# Design review: an antibody Fv against a *Caldiarchaeum subterraneum* protein

The target was the polymerase nucleotidyl transferase domain-containing protein from *Caldiarchaeum subterraneum*.

Target sequence: MREARRRREIFQNLQHYLQKIKEAVKQLDNEARLYLFGSAARGDHIYASDVDILIVTKLHPAHVIAYLRELGFDEPFEFHVAWGERAEMYLKSADKIVEL

Starting heavy (HC) and light (LC) chains, each numbered sequentially: VH: EVQLVESGAEVKKPGASVKVSCKASGYTFSVQLMHWVRQAPGQRLEWMGWIFPLAGITKYSQKFQDRVTITRDTSASTAYMELSSLRSEDTAIYYCARAAQAKFGPDVSPPNNYFEYWGQGTLVTVSS VL: QSALTQPASVSGSPGQSITISCTGTSSDIGRNKYVSWFQQHPGKAPKLMLYDDSKRPSGVSSRFSGSKSGNTASLTISGLQAEDEADYYCSSRASNNLYVFGGGTKLTVL

Predicted starting complex, target first:
């Protein structure tokens, strides 16, 4: 299946894709900070897992997500866009976070 | 097929303003950056700025930030560049440009790092 | 404003190889900056010849190759042909998220 092959490619080259996502977001907001969390951050993910990415920016979440999807960053990536107190809630509640 | 079609040539007097349009087709206009680049006769290319049409966010080069305004009309898939307080040295060809869309794979390029699609250019002549 | 440095002109004979350099600071070109190259014939819009330092868009001849070492990027044209006579520009995205171009290099094919 083309979708299963794409997911395998992404997980086998995850750091490359994470770097590209970071560069894309920083194009829009150079001060944005990005974090990997969830199963991918813990190292216990499987190919069916989501790759959860927190994007800390004042930009509107829907605009950032639309931008990334247009660039082809679809599944398995789950983008969580937040600022201020909401971003702090993500950072405090996750058991493992890796800044990208 | 991506196409960028600019408005026609303009002749202006010093002190006036000019607004060049760039109508895009062949892609989702609102979610891709649109850049403006100019070239005076015999001179190098100069980057002026970009707009993210969905959000209306702009970034301007330091040289032009006091005189350039980049806008868009998302319903018309059109970007605009307005340059005010024109001088004779603003005589140039003004291009809109868009980066290639990223491809999936380990060789995915950073988005908007290079200008693959260019408008045909709009000659603006500033003379008395 | 910051600009990338290119030689003003280079020349070569048909069939030869030539190289055009593009030098900036580490904030302009360095390890994590990507360089593009454009060819421009008189009266025409620039044409992208290379991106990401060395990758060719579809339809660009393999005679055009690129490399980067330190803060200098290079465009190499092998098997020089008359139609290669044009102006060549490098560009990159600087660290403050601004785009810069080189001053351009006029290539003459003798």
């Amino acid at each position: 299946m083309r979708e299963a092959r794409r997911r395998r490619e992404i997980f086998q080259n995850l750091q490359h894709y994470l770097q590209k996502i970071k560069e894309a977001v920083k194009q829009l907001d150079n001060e944005a900070r990005l974090y990997l969390f969830g199963s991918a951050a813990r190292g216990d993910h499987i190919y069916a897992s989501d790759v959860d990415i927190l994007i800390v920016t004042k930009l509107h979440p829907a605009h950032v997500i639309a931008y990334l999807r247009e660039l082809g960053f679809d599944e398995p990536f789950e983008f969580h866009v937040a600022w201020g107190e909401r971003a702090e809630m993500y950072l405090k509640s996750a058991d493992k976070i890796v800044e990208l | 097929e991506v196409q960028l079609v600019e408005s026609g040539a303009e002749v202006k007097k010093p002190g006036a303003s000019v607004k060049v349009s760039c109508k895009a087709s062949g892609y989702t206009f609102s979610v891709q950056l649109m850049h403006w680049v100019r070239q005076a006769p015999g001179q190098r290319l100069e980057w002026m700025g970009w707009i993210f049409p969905l959000a209306g966010i702009t970034k301007y080069s330091q040289k032009f930030q006091d005189r350039v305004t980049i806008t868009r009309d998302t319903s018309a898939s059109t970007a605009y560049m307005e340059l005010s307080s024109l001088r004779s040295e603003d005589t140039a060809i003004y291009y809109c440009a868009r980066a290639a869309q990223a491809k999936f794979g380990p060789d995915v390029s950073p988005p908007n790092n290079y200008f693959e699609y260019w408008g045909q250019g709009t000659l603006v002549t500033v003379s008395s | 404003q910051s600009a990338l440095t290119q030689p003003a002109s280079v020349s070569g004979s048909p069939g030869q190889s030539i190289t055009i350099s593009c030098t900036g600071t580490s904030s302009d070109i360095g390890r994590n900056k990507y360089v593009s190259w454009f060819q421009q014939h008189p009266g025409k819009a620039p044409k992208l010849m290379l991106y990401d330092d060395s990758k060719r868009p579809s339809g660009v001849s393999s005679r055009f190759s690129g490399s980067k070492s330190g803060n200098t990027a290079s465009l190499t044209i092998s098997g020089l042909q008359a139609e290669d006579e044009a102006d060549y520009y490098c560009s990159s995205r600087a660290s403050n998220n601004l785009y810069v171009f080189g001053g351009g290099t006029k290539l003459t094919v003798l």

All structures and binding outcomes described here were computed by a prediction model, not measured in a laboratory.

## 1. LC R93H

LC R93H modified the starting design, and predicted affinity held steady. The arginine had only grazed target E23 and Q27, whereas histidine hydrogen-bonded to Q27. That bond brought no evident advantage, and the substitution was not kept.

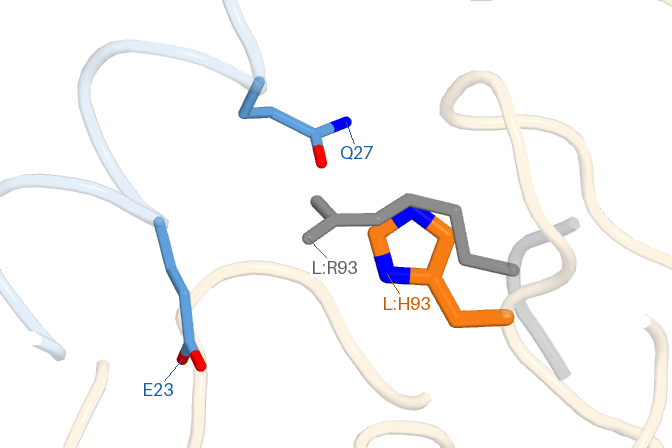
LC R93H beside target E23 and Q27, with the old side chain gray, the new one orange and target residues blue. Here and below, any dashes link polar atoms that lie close in one sampled model; the text counts only contacts that most of the models share.

## 2. HC P111F

Against the starting design, HC P111F likely tied on binding. Proline had rested on target L71, while the larger phenylalanine lay against K20, E23 and A24. One packing surface apparently replaced another, and proline stayed.

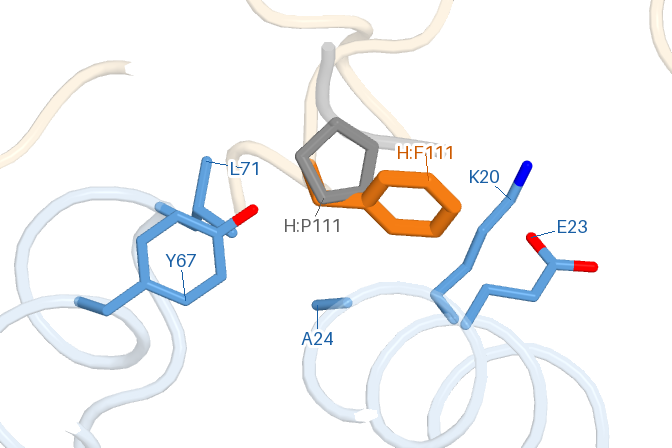
HC P111F with target K20, E23, A24, Y67 and L71.

## 3. HC G105V and P106T

The HC G105V and P106T candidate was dropped, with far worse predicted binding. The original backbone had hydrogen-bonded to target Y17 and H16, and the proline had touched E9. The candidate could not be placed reliably. Glycine and proline favor distinctive backbone shapes, so branched replacements may have distorted CDR-H3.

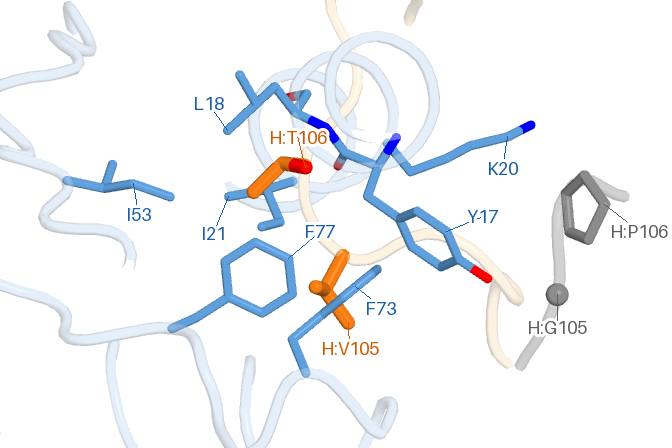
HC G105V and P106T laid onto the earlier pose, near target Y17, K20, I21 and F73.

## 4. LC Y99S

With LC Y99S, modelled affinity stayed level. The short serine lost tyrosine's hydrogen bond to target Q27, while HC V108 gained contact with target Y17 and HC P111 with target Y67. The bond seemed dispensable or compensated for, and the starting design remained the best design so far.

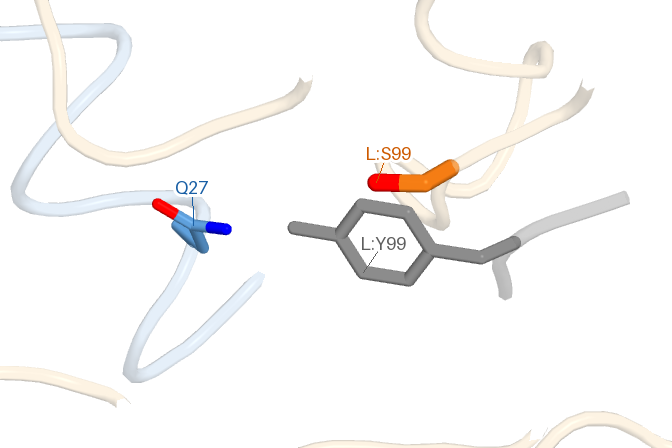
LC Y99S beside target Q27.

## 5. HC Q32R and F104M

Compared with the starting design, HC Q32R with F104M likely won on binding, and both were carried forward. Arginine kept glutamine's packing against target E70 and added a salt bridge. At HC 104, phenylalanine had touched target R6, I10 and G72; flexible methionine settled among I10, Y17, F73 and F77, with a backbone hydrogen bond to G72.

The pose shifted, moving HC L33 from target Q27 to E70. Charge pairing, a better hydrophobic fit or both could have produced the gain.

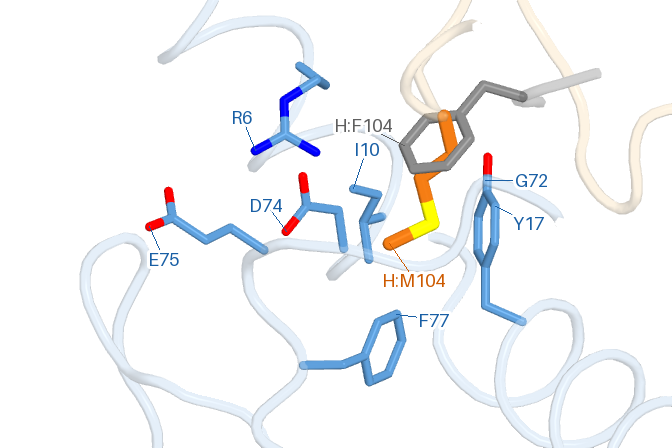
HC F104M among target R6, I10, Y17, G72 and F77.

## 6. HC A102P and D107E

The HC A102P and D107E candidate was set aside for weaker predicted binding. Alanine had skimmed target G72, and proline packed against L71; neither acid at HC 107 made a lasting contact. HC L33 lost its packing on target E70, as did HC W50 on target Y67, perhaps because a stiffer loop seated the binder less well.

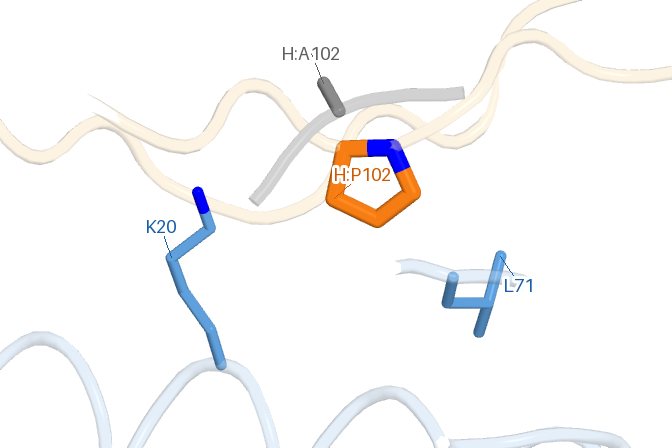
HC A102P near target K20 and L71, with the old binder laid onto the new pose.

## 7. HC N112E

HC N112E was introduced alone, and predicted affinity rose, making this the best design so far. Asparagine had made no stable contact. The longer glutamate packed against target Q27 and hydrogen-bonded to Y67, suggesting that reach and a good acceptor mattered here.

The pose shifted, bringing HC L33 onto target Q27 and HC W50 onto target L28. The gain came despite the loss of HC R32's salt bridge to target E70.

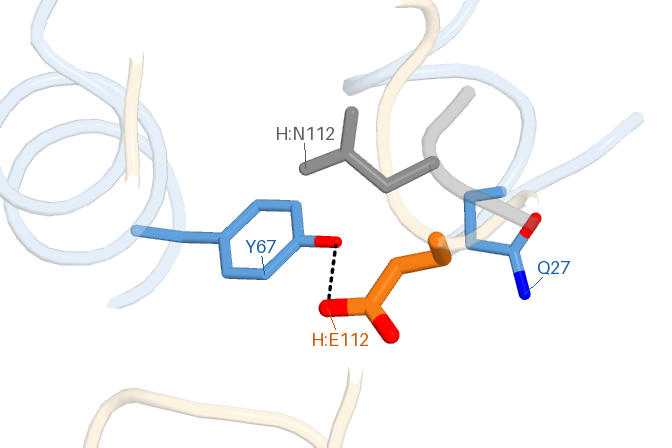
HC N112E with target Q27 and Y67, with the old binder laid onto the new pose.

## 8. HC V108T and E112N

Against the best design so far, HC V108T with E112N likely lost on binding and was discarded. Valine had packed against target Y17, K20 and F73, but the similarly sized, more polar threonine held no contact. Restoring asparagine at HC 112 gave up target Q27 and Y67, although the HC R32 salt bridge returned as the pose shifted. Undoing the previous gain could have explained the loss, leaving threonine's share uncertain.

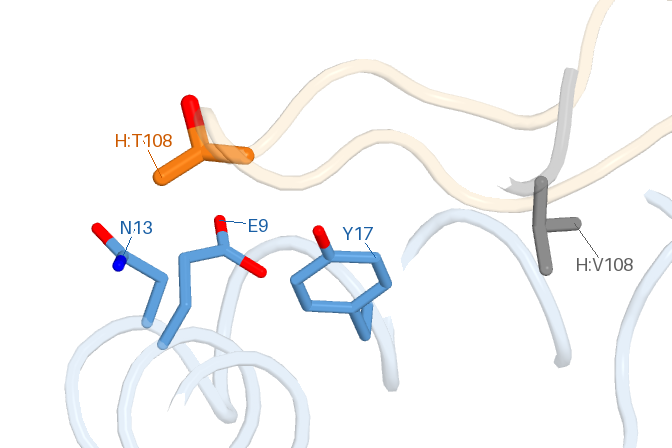
HC V108T near target E9, N13 and Y17, with the old binder laid onto the new pose.

## 9. HC F52Y and P110S

The HC F52Y and P110S candidate was a keeper, predicted to bind better. Tyrosine preserved the ring's packing against target L28, H63 and Y67 and added hydrogen bonds to the backbone of H63 and Y67. Serine replaced proline's packing on target K20 with a hydrogen bond, and LC N97 gained one to target N30. Either new hydroxyl may have helped, but they were not tested separately.

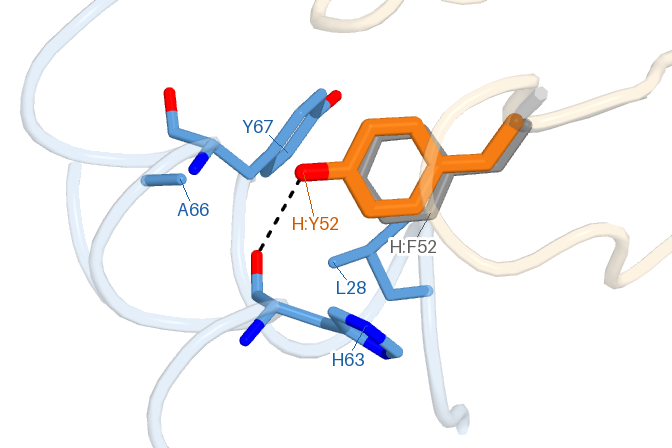
HC F52Y against target L28, H63, A66 and Y67.

## 10. HC A102F and LC N96Y

After HC A102F and LC N96Y, computed affinity was about unchanged, and neither was kept. Phenylalanine packed against target L71 and F73, where alanine had only brushed L71. Tyrosine, replacing an unengaged asparagine, reached target E23, K26 and Q27. These gains may have been offset as HC P111 and LC Y34 lost contacts with target K20.

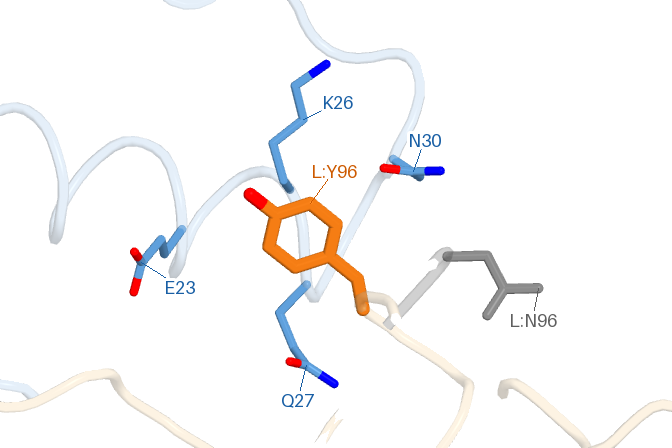
LC N96Y with target E23, K26, Q27 and N30, with the old binder laid onto the new pose.

## 11. LC R31S and N96Y

Relative to the best design so far, LC R31S with N96Y likely lost heavily on binding and was rejected. Neither residue at LC 31 held the target, and this time the tyrosine met target L71 in a shifted pose. Hydrogen bonds from HC Y52 to target Y67 and HC S110 to target K20 disappeared. Since LC N96Y had been tolerated in candidate 10, R31S or the combination seemed the likelier cause.

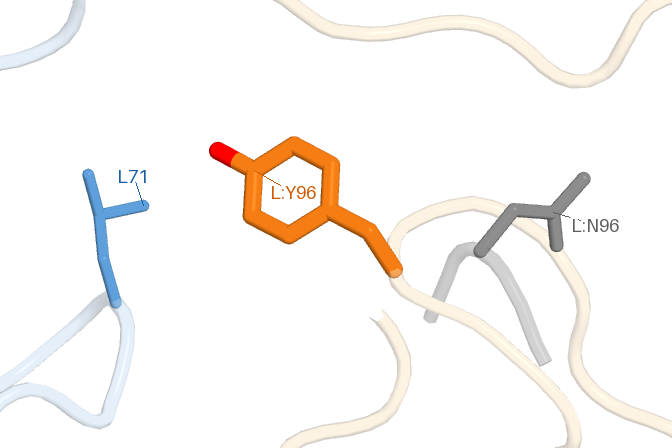
LC N96Y beside target L71, with the old binder laid onto the new pose.

## 12. LC N32T

The LC N32T candidate brought no predicted gain or loss and was not adopted. Asparagine had lightly touched target Q19 and E23, and threonine made no steady contact, suggesting a peripheral position. HC Y52 lost its hydrogen bond to target Y67 without evident cost.

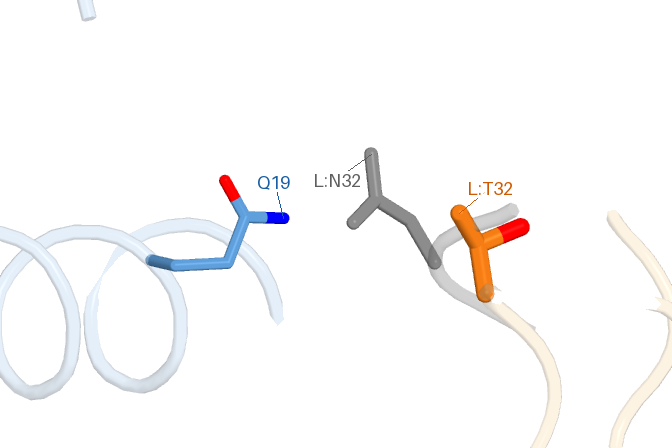
LC N32T near target Q19.

## 13. LC Y34D

LC Y34D left expected affinity about the same and was not retained. Aspartate gave up tyrosine's hydrogen bond to target K20 and sat near the like-charged E23. A new salt bridge from LC R93 to target E23 may have balanced that repulsion.

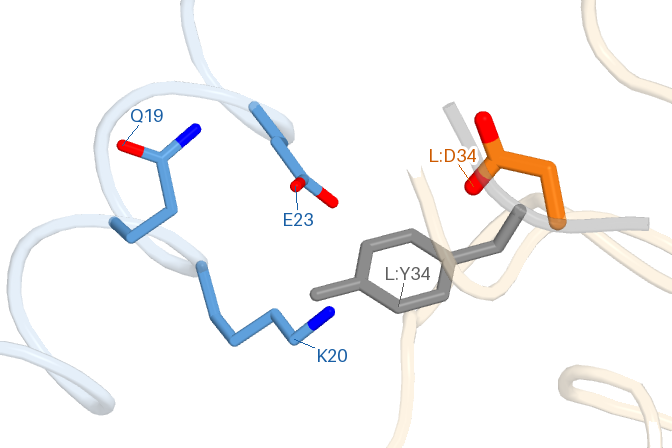
LC Y34D with target Q19, K20 and E23.

## 14. HC V31W and LC Y34A

Against the best design so far, HC V31W with LC Y34A likely bound far worse and was discarded. Tryptophan extended valine's contact with target E70 to A66, while alanine lost the hydrogen bond to target K20. Candidate 13 had tolerated losing that bond, so tryptophan's bulk or the combination was suspect, but the contacts did not explain so large a fall.

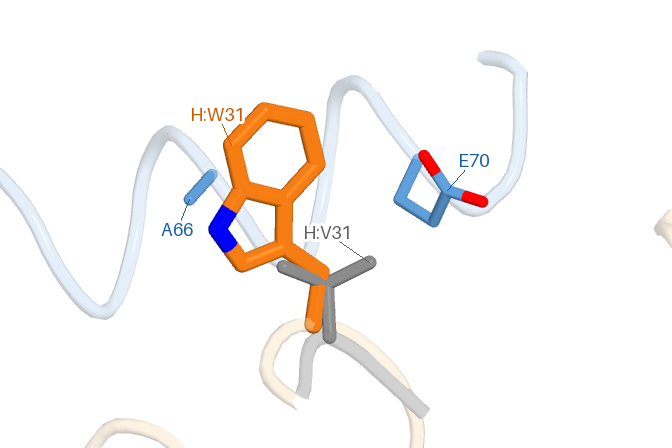
HC V31W beside target A66 and E70.

## 15. HC Y52D and V108I

The HC Y52D and V108I candidate was dropped, with much weaker predicted binding and no dependable pose. Aspartate replaced the ring that had covered target L28, H63 and Y67 with a short, charged group. Isoleucine added bulk where valine had fitted against target H16, Y17 and K20. Losing the ring seemed more disruptive, though neither substitution was isolated.

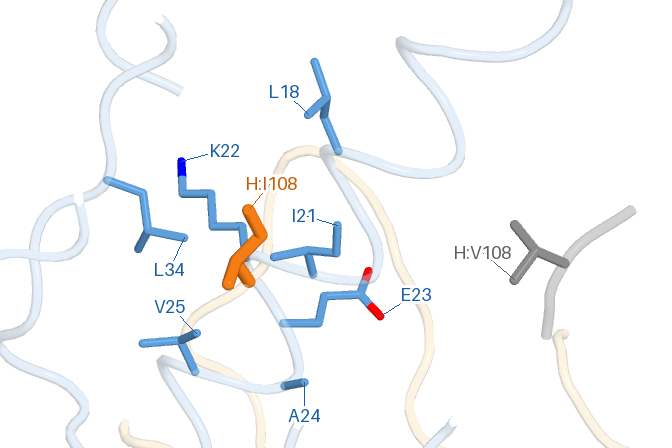
HC V108I laid onto the earlier pose, near target L18, I21, K22 and V25.

## The resulting design

Candidate 9 was the best overall, carrying HC Q32R, F52Y, F104M, P110S and N112E. It was predicted to bind far better than the start, with a confidently modelled interface.

Final sequence: VH: EVQLVESGAEVKKPGASVKVSCKASGYTFSVRLMHWVRQAPGQRLEWMGWIYPLAGITKYSQKFQDRVTITRDTSASTAYMELSSLRSEDTAIYYCARAAQAKMGPDVSSPENYFEYWGQGTLVTVSS VL: QSALTQPASVSGSPGQSITISCTGTSSDIGRNKYVSWFQQHPGKAPKLMLYDDSKRPSGVSSRFSGSKSGNTASLTISGLQAEDEADYYCSSRASNNLYVFGGGTKLTVL

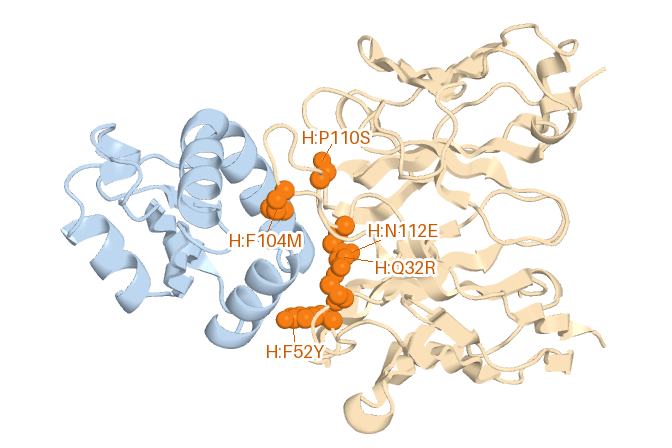
The final complex, with the target pale blue, the binder pale orange and the substituted side chains as orange spheres.

## What this target wants

The predictions favored a long hydrogen-bond acceptor, glutamate, at HC 112 beside target Q27 and Y67, the only gain traced to one substitution. As pairs, they favored HC Y52 on target L28, H63 and Y67 with a small hydroxyl at HC 110 for target K20, and flexible, hydrophobic HC M104 near target F73 with HC R32 against target E70.

They also favored keeping HC G105, P106 and V108 along the target's E9 to K20 stretch. LC Y34, R93, N97 and Y99 supplied polar contacts, but no candidate with an LC substitution improved predicted binding. The combinations to avoid were those that replaced the CDR-H3 glycine and proline, put an acid at HC 52, proline at HC 102 or tryptophan at HC 31, or paired LC R31S with N96Y. Extra aromatic contact alone did not bring a predicted gain.